Engineer: The target is DNA-directed RNA polymerase subunit M from Acidianus, and the binder is a nanobody. The chemical problem is an exposed strand with mostly greasy side chains, flanked by helices that mix greasy and charged residues. A binder has to cover the grease, satisfy the strand's backbone and respect the charges. Here are the two chains, each numbered sequentially from its first residue.

Target sequence: MTNKKEKRTAIITQSDFLYGICVFRGQFLEHLFLDKNKDKLINSFKTSSIYNEVNTFDEDPLLKSICQNILDKLSQKINKIKS

Starting nanobody: QVQLVESGGGPVEAGGSLRLSCAASGRTSRIKSMAWFRQAPGKEREFLSVLRWIDGSTSIADSVKGRFTMSRDPAKITVYLQMNGLKPEDTAVYYCAASSINIYGYYENDLLYDDWGQGTQVTVSS

Predicted structure:
């Protein structure tokens, strides 16, 4: 039986009005939680089954950069739609 | 790489129904969510529905809620869009999209989708 554990890293970040939690397996983004409200975002993440699979929180500079870039692009796109 | 092929479009009378299919091939094991969008002439692409493969859950745009339903075939990487009570304003090219991410919130943003089908035309006559 395999005993290989999938390491998952959660990154929380913000761009403008948009909060996000990116959950990575290695360098692959698997799950993306997004909300305008930080408390709702955190609650959605903590009540998900994914929360129990996370090993590391907010400790990888490369993954933080990837997550930030994603949120920056998303918030900019959403702002253009609003205008 | 993932390839998506939509089918089931065509002409239909107002009030009628159509069922669209989107079959995925290639590196399908990396697909975590699939979505339906449409684009009417002269309009921006509009989100319709998303299905998250982890549990089969769906989210549906308010504009089509109650008329459109998204579902999947778990035996193959295929999703469906059941469209009931069709109206002339539903006339559009319907696109299937896939993402390697399970998306919770703001799933209408097309930047989140890596792979897109060629689209299938739906034309609703009055």

What holds them together at the outset?

Analyst: Mostly the nanobody's CDR3. Its N102 and Y104 form backbone hydrogen bonds with the target strand, at E30, L32 and L34. Binder I101 lies over the target's L29, H31 and L32, and Y106 nestles among L18, L34, D35, K36 and I78. Further along, D110 forms a salt bridge with the target's K77, while L111 and L112 meet L74. Bear in mind that the structures and the binding verdicts alike come from computation; nobody has measured any of them.

Engineer: The first candidate carries one mutation, N109→L, late in CDR3. How does a greasy side chain do there in place of a polar amide?

Analyst: With N109→L, predicted affinity increases, and this candidate becomes the baseline. The old asparagine rested on the target's L74; the new leucine sits against I78 instead. Binder Y104 also picks up a hydrogen bond to H31. A likely reason is that leucine suits a greasy helix face better than an amide does.

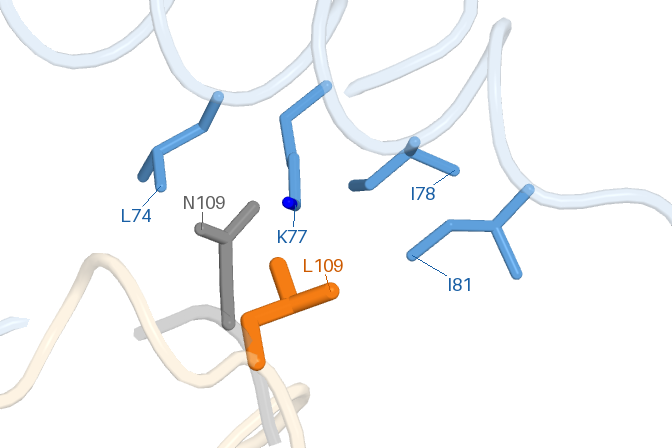
Close-up of N109→L with the target's L74, K77, I78 and I81; the old side chain is gray, the new one orange and the target's residues blue. Here and below, any dashes link polar atoms that lie close in one sampled model; a bond that most other predictions lack is treated as absent in the text.

Engineer: Next, two CDR3 mutations together: I101→K, near the start of the loop, and Y106→G, in its middle. What happens?

Analyst: I101→K with Y106→G is predicted to be severely damaging, so the baseline stands. I101 had covered the target's L29, E30 and L32, whereas K101 keeps only L29. Y106 had filled the pocket formed by L18, L34, D35 and I78, and G106 merely grazes L34. Glycine has no side chain to fill that space, which probably contributes, but the pair can't be separated here.

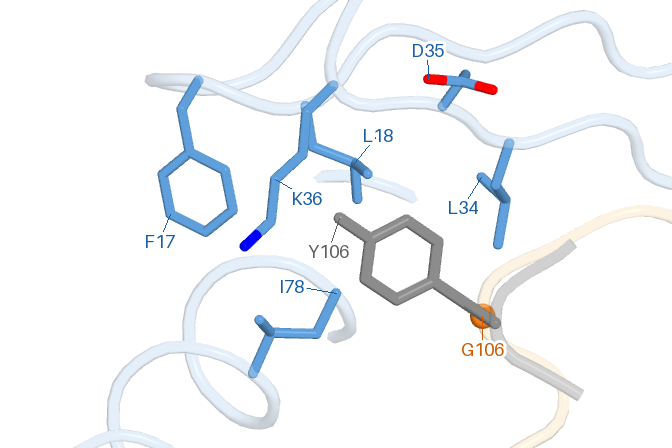
Close-up of Y106→G with the target's F17, L18, L34, D35, K36 and I78.

Engineer: Then take position 101 alone, with the opposite charge: I101→E.

Analyst: I101→E makes a far poorer predicted binder, and the baseline is unchanged. The isoleucine's contacts with the target's L29, E30 and L32 are gone, and the model can't place E101 reliably at all. An acidic side chain is a poor match for two leucines and would sit close to the target's own acid, E30, so repulsion is a reasonable inference.

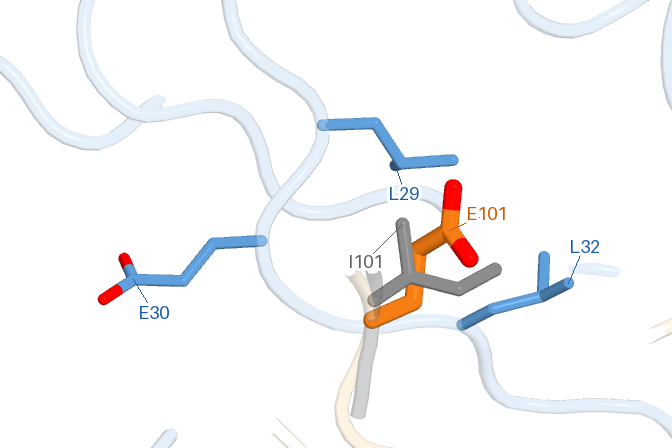
Close-up of I101→E with the target's L29, E30 and L32.

Engineer: Now two mutations outside CDR3: S33→V in CDR1 and I54→R in CDR2.

Analyst: The candidate with S33→V and I54→R is more likely to bind, by the model, and becomes the baseline. The contacts say little about why. Position 33 has no steady target contact before or after. I54 only brushed the target's H31 and I50, and R54 touches H31, S49 and I50 just as lightly. Binder I101 shifts from L32 towards H31. Neither mutation can be credited alone.

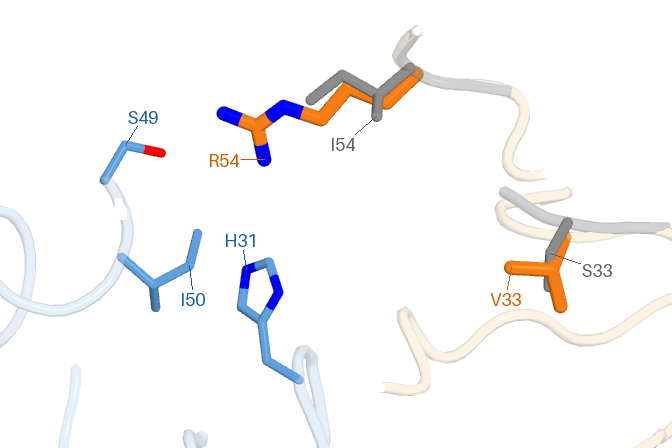
Close-up of I54→R and S33→V with the target's H31, S49 and I50, the old binder laid onto the new pose.

Engineer: Three CDR3 mutations come next: Y104→L, Y106→H and L109→W. Two aromatic rings change and a larger one arrives.

Analyst: With Y104→L, Y106→H and L109→W, the modelled interaction gets much weaker, and the baseline stays. L104 keeps the backbone hydrogen bonds to the target's L32 and L34 and still meets F33, but the tyrosine's contacts with H31 disappear. H106 retains L34 and K36 while giving up L18, D35 and I78. W109 spreads over L18, L34, L74 and I78, yet that doesn't rescue the design. Histidine's smaller, more polar ring may fill the 106 site poorly, though the three effects are entangled.

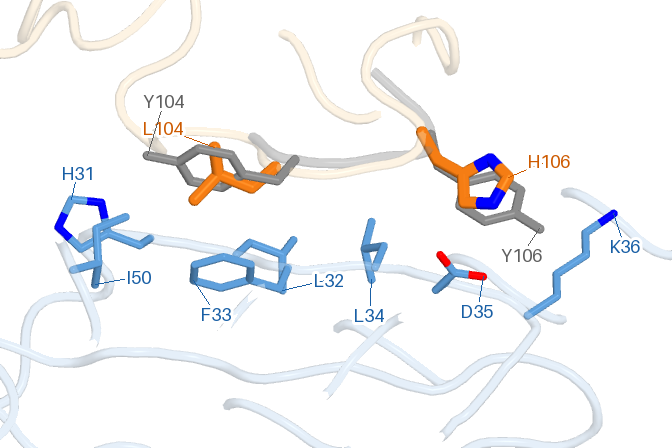
Close-up of Y104→L and Y106→H with the target's H31, L32, F33, L34, D35, K36 and I50.

Engineer: Another triple: V33→S, which restores the starting residue in CDR1, plus N102→S and L111→I in CDR3.

Analyst: V33→S, N102→S and L111→I together form a better predicted binder, and all three are carried into the new baseline. S102 keeps the backbone hydrogen bonds to the target's E30 and L32 and adds one to H31. I111 touches L74 and K77 more lightly than leucine did, and S33 still has no steady contact. Elsewhere, R54 gains a hydrogen bond to S49, I101 settles on E30 and L32, and Y104 leaves H31. The small, polar serine may suit the spot beside H31, but the gain belongs to the set.

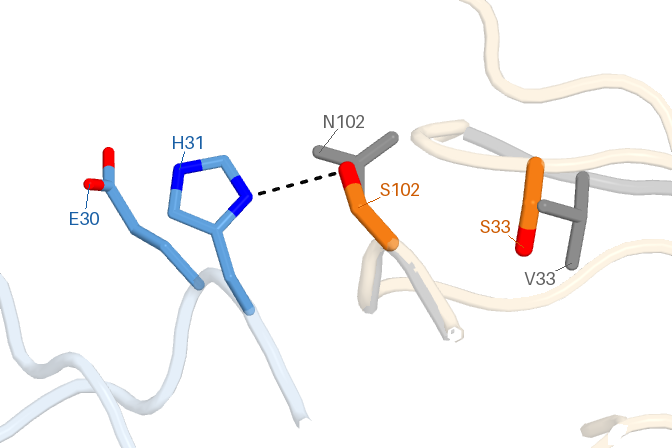
Close-up of N102→S and V33→S with the target's E30 and H31.

Engineer: The next candidate puts three mutations into the middle of CDR3: S100→K, Y104→H and G105→R. That's a lot of potential positive charge.

Analyst: S100→K, Y104→H and G105→R are jointly predicted to be very damaging, and the baseline is kept. Before, S100 and G105 only skimmed the target's L29 and L34, while Y104 bonded through its backbone to L32 and L34 and lay against F33 and I50. None of the three new residues gets a dependable placement. Added charge and bulk beside a greasy strand is a plausible cause, but the blame can't be divided.

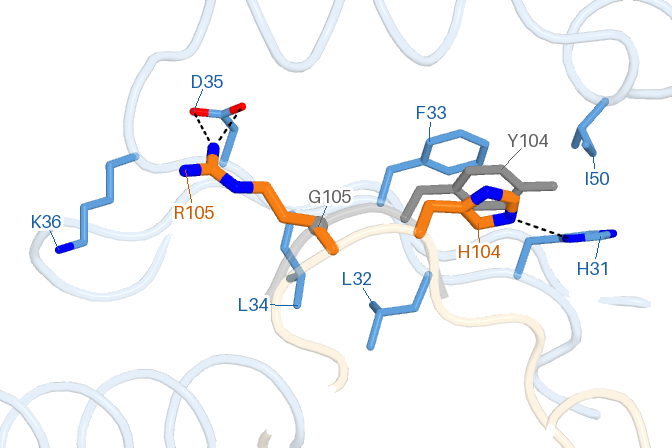
Close-up of Y104→H and G105→R with the target's H31, L32, F33, L34, D35, K36 and I50.

Engineer: What if position 109 goes back to its original residue, L109→N, with everything else kept?

Analyst: L109→N lowers predicted affinity, a plain loss rather than a collapse, so leucine stays in the baseline. The leucine had rested on the target's I78; N109 moves to L74, as the starting asparagine did. I101 also trades E30 for H31, and I111 reaches K73. The simplest inference is again that a greasy side chain is preferred beside this helix.

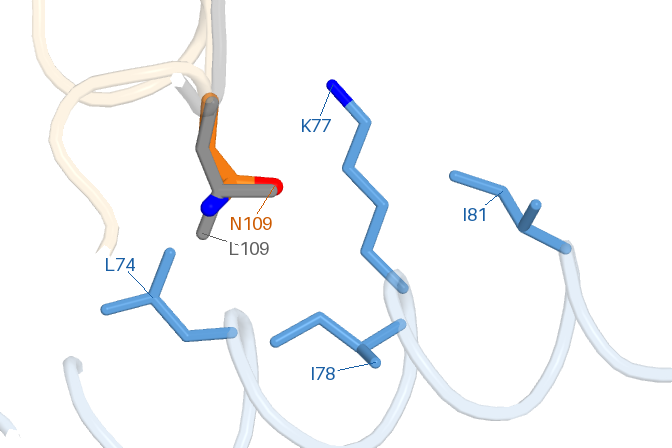
Close-up of L109→N with the target's L74, K77, I78 and I81.

Engineer: Y104→R comes next, alone: a long, charged chain in place of an aromatic ring.

Analyst: Y104→R is a much poorer predicted binder, leaving the baseline as it was. Both backbone hydrogen bonds, to the target's L32 and L34, survive, and so does contact with F33. What goes is the contact with I50, along with the hydrogen bond between S102 and H31. With the backbone pairing intact, the side chain looks responsible: a charged arginine probably suits the greasy F33 and I50 less well than tyrosine.

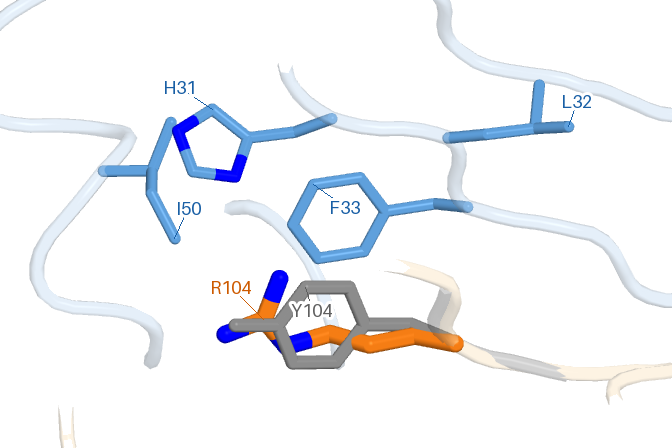
Close-up of Y104→R with the target's H31, L32, F33 and I50.

Engineer: And arginine at position 102, as S102→R?

Analyst: S102→R is less likely to bind, by the model, and it isn't carried forward. R102 keeps the backbone hydrogen bonds to the target's E30 and L32 and still lies on H31, but the serine's hydrogen bond to H31 is lost. The effects spread: R54 loses its contact with I50 and its salt bridge with E53, and Y104 swings from I50 back to H31. Arginine's much greater size may be what disturbs the neighbours.

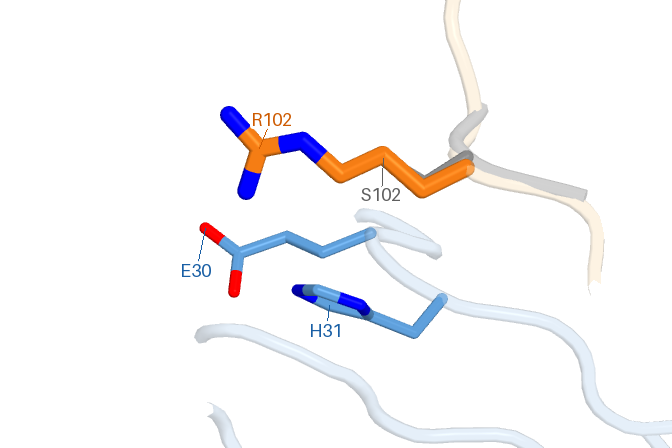
Close-up of S102→R with the target's E30 and H31.

Engineer: A gentler change at the same place, then: S102→T, which keeps the hydroxyl and adds a methyl.

Analyst: S102→T is predicted to be tolerated, with essentially no change in affinity, so the baseline keeps its serine. T102 reproduces the serine's contacts: backbone hydrogen bonds to the target's E30 and L32, a hydrogen bond to H31 and close contact with that residue. Similar size and the same hydroxyl probably explain the match.

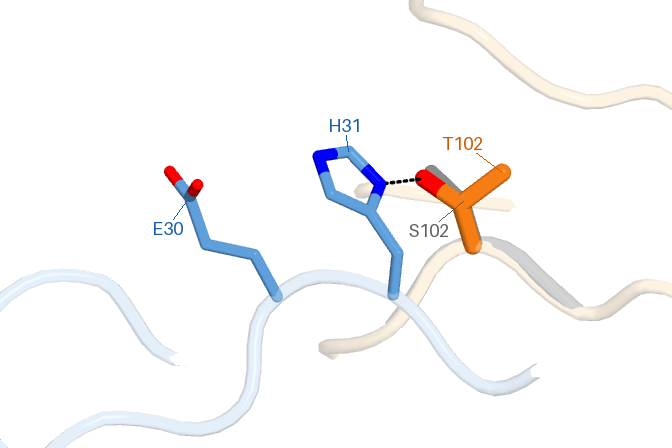
Close-up of S102→T with the target's E30 and H31.

Engineer: Now S102→T again, joined by Y104→S and G105→S.

Analyst: The trio S102→T, Y104→S and G105→S sharply weakens the modelled interaction, and the baseline holds. T102 keeps its usual contacts. S104 only skims the target's L32 and F33, without the tyrosine's backbone hydrogen bonds or its contact with I50. S105 does gain a side-chain hydrogen bond to the backbone of L34, but R54 loses I50 and Y106 loses D35. Since S102→T alone was neutral, the trouble probably lies with the other two, and a small serine covers far less grease than tyrosine.

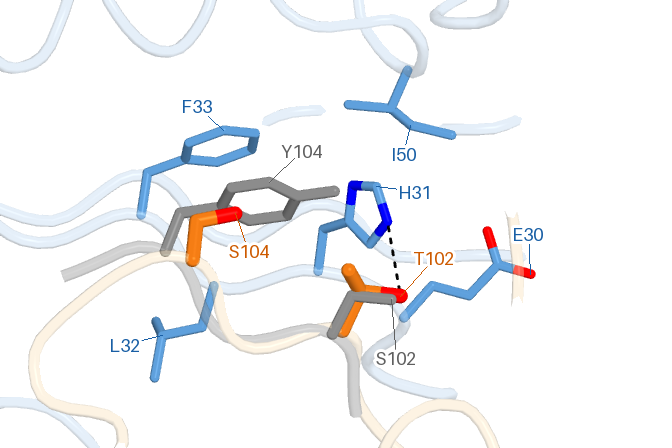
Close-up of S102→T and Y104→S with the target's E30, H31, L32, F33 and I50.

Engineer: Back to position 101, this time with a large aromatic: I101→F.

Analyst: I101→F leaves predicted affinity about where it was, and the baseline keeps isoleucine. F101 covers the same target residues, L29, E30 and L32. Both side chains are greasy and uncharged, which may be what matters most here.

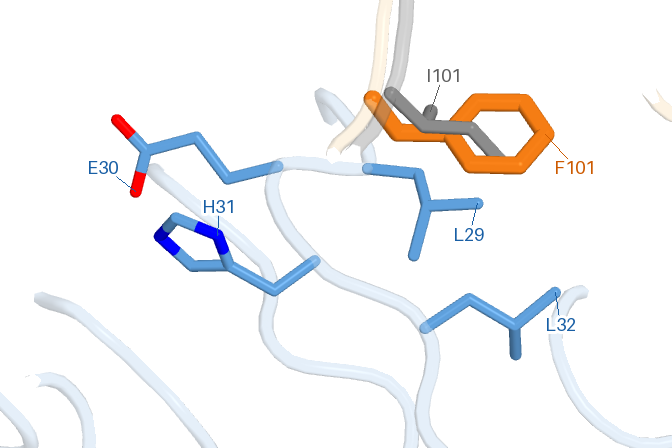
Close-up of I101→F with the target's L29, E30, H31 and L32.

Engineer: G105→T tests that glycine by itself.

Analyst: G105→T is predicted to be highly damaging, and the baseline remains. The glycine only skimmed the target's L34, and T105 makes fuller contact with it. The price appears next door: Y106 loses L18, L34 and D35, while Y107 gains K36. The added bulk at 105 probably pushes Y106 out of place.

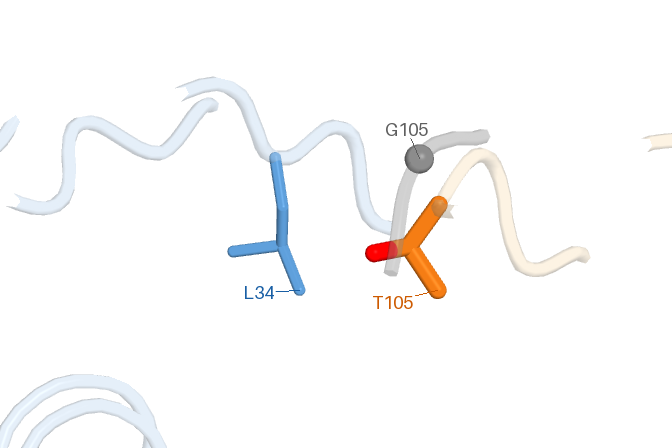
Close-up of G105→T with the target's L34.

Engineer: Then Y106 itself, alone: Y106→V, still greasy but much smaller.

Analyst: By the model, Y106→V costs a great deal of affinity, so the baseline keeps its tyrosine. Y106 reached the target's L18, L34, D35, K36 and I78; V106 reaches only L34. Valine is probably too small to fill the site, even though it is greasy.

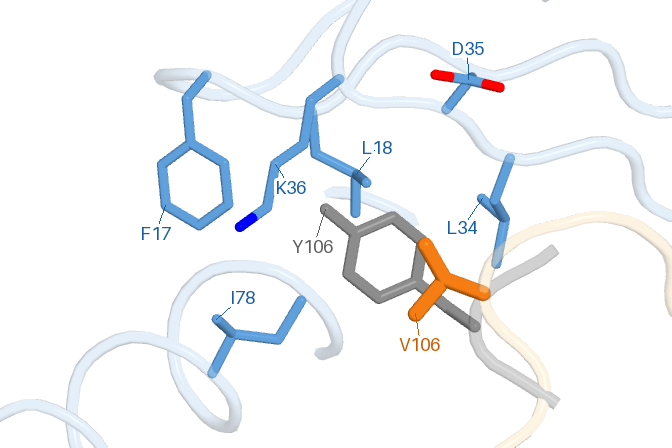
Close-up of Y106→V with the target's F17, L18, L34, D35, K36 and I78.

Engineer: Three at once: Y104→M, Y106→F and L109→A. Each replacement is uncharged.

Analyst: Y104→M, Y106→F and L109→A add up to a far poorer predicted binder, and the baseline is untouched. The model no longer places any of the three reliably, so contacts with the target's F33, I50, L18 and I78, among others, can't be counted on. Alanine offers less greasy surface than leucine, but nothing here isolates it, or shows what Y106→F would do alone.

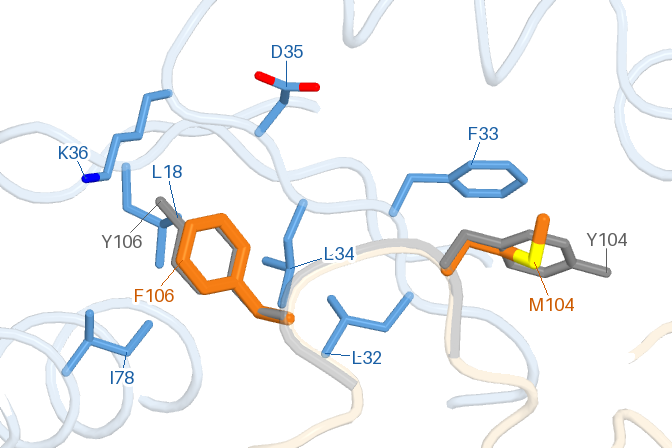
Close-up of Y106→F and Y104→M with the target's L18, L32, F33, L34, D35, K36 and I78.

Engineer: And the pair Y104→I with Y106→D?

Analyst: Y104→I and Y106→D bring a large predicted loss, and neither is adopted. Again the model gives no trustworthy position for either new residue, so both tyrosines' contacts lapse. An acid at 106 would lie near the target's D35, where like charges could repel, though the pair hides each share.

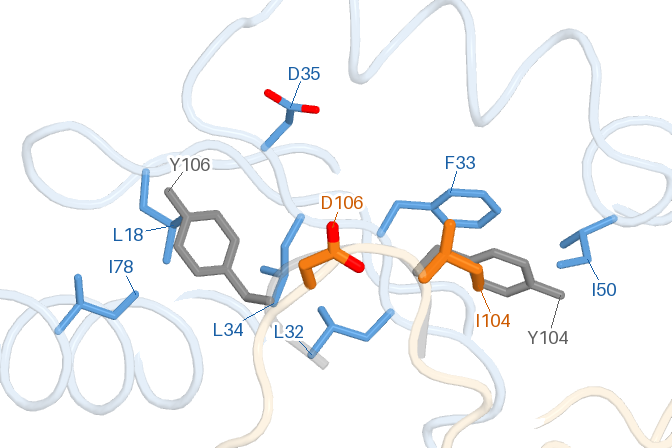
Close-up of Y104→I and Y106→D with the target's L18, L32, F33, L34, D35, I50 and I78.

Engineer: So which design comes out on top, and how does it differ from the start?

Analyst: The best is the baseline set by V33→S, N102→S and L111→I. Relative to the start it carries I54→R, N102→S, N109→L and L111→I, with position 33 back to serine. It is predicted to bind far better than the starting design.

Final nanobody: QVQLVESGGGPVEAGGSLRLSCAASGRTSRIKSMAWFRQAPGKEREFLSVLRWRDGSTSIADSVKGRFTMSRDPAKITVYLQMNGLKPEDTAVYYCAASSISIYGYYELDILYDDWGQGTQVTVSS

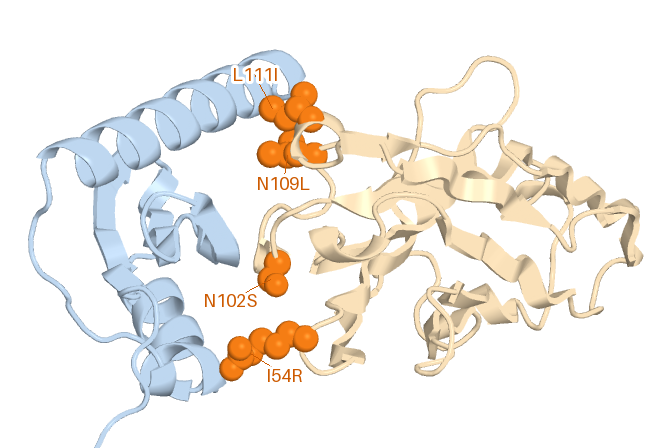
The whole final complex, target pale blue and binder pale orange, with the side chains that differ from the start as orange spheres.

Engineer: What does this target want from a binder, then?

Analyst: The predictions favor a CDR3 that pairs with the target strand through its backbone at 102 and 104 and covers the grease with its side chains. Position 101 favors a greasy residue, isoleucine or phenylalanine, over the target's L29 and L32; glutamate there is strongly disfavored. Position 102 favors something small with a hydroxyl, serine or threonine, beside H31, and arginine is worse.

Tyrosine is the best residue tried at 104, against F33 and I50. Arginine fails there even with the backbone bonds intact; the other replacements came in combinations, so their separate costs are unknown. Position 105 favors glycine, since threonine alone is very costly. Position 106 favors tyrosine, large enough to reach from L18 to I78, and valine falls well short. Position 109 favors leucine over asparagine beside I78.

Two charge pairings also appear in the best model: R54 with the target's E53, and D110 with K77. They look sensible to keep, but R54 arrived alongside another mutation and D110 was never varied, so their individual worth is unproven even by prediction. The things to avoid are charge against the greasy strand, bulk at 105 and small residues at 106.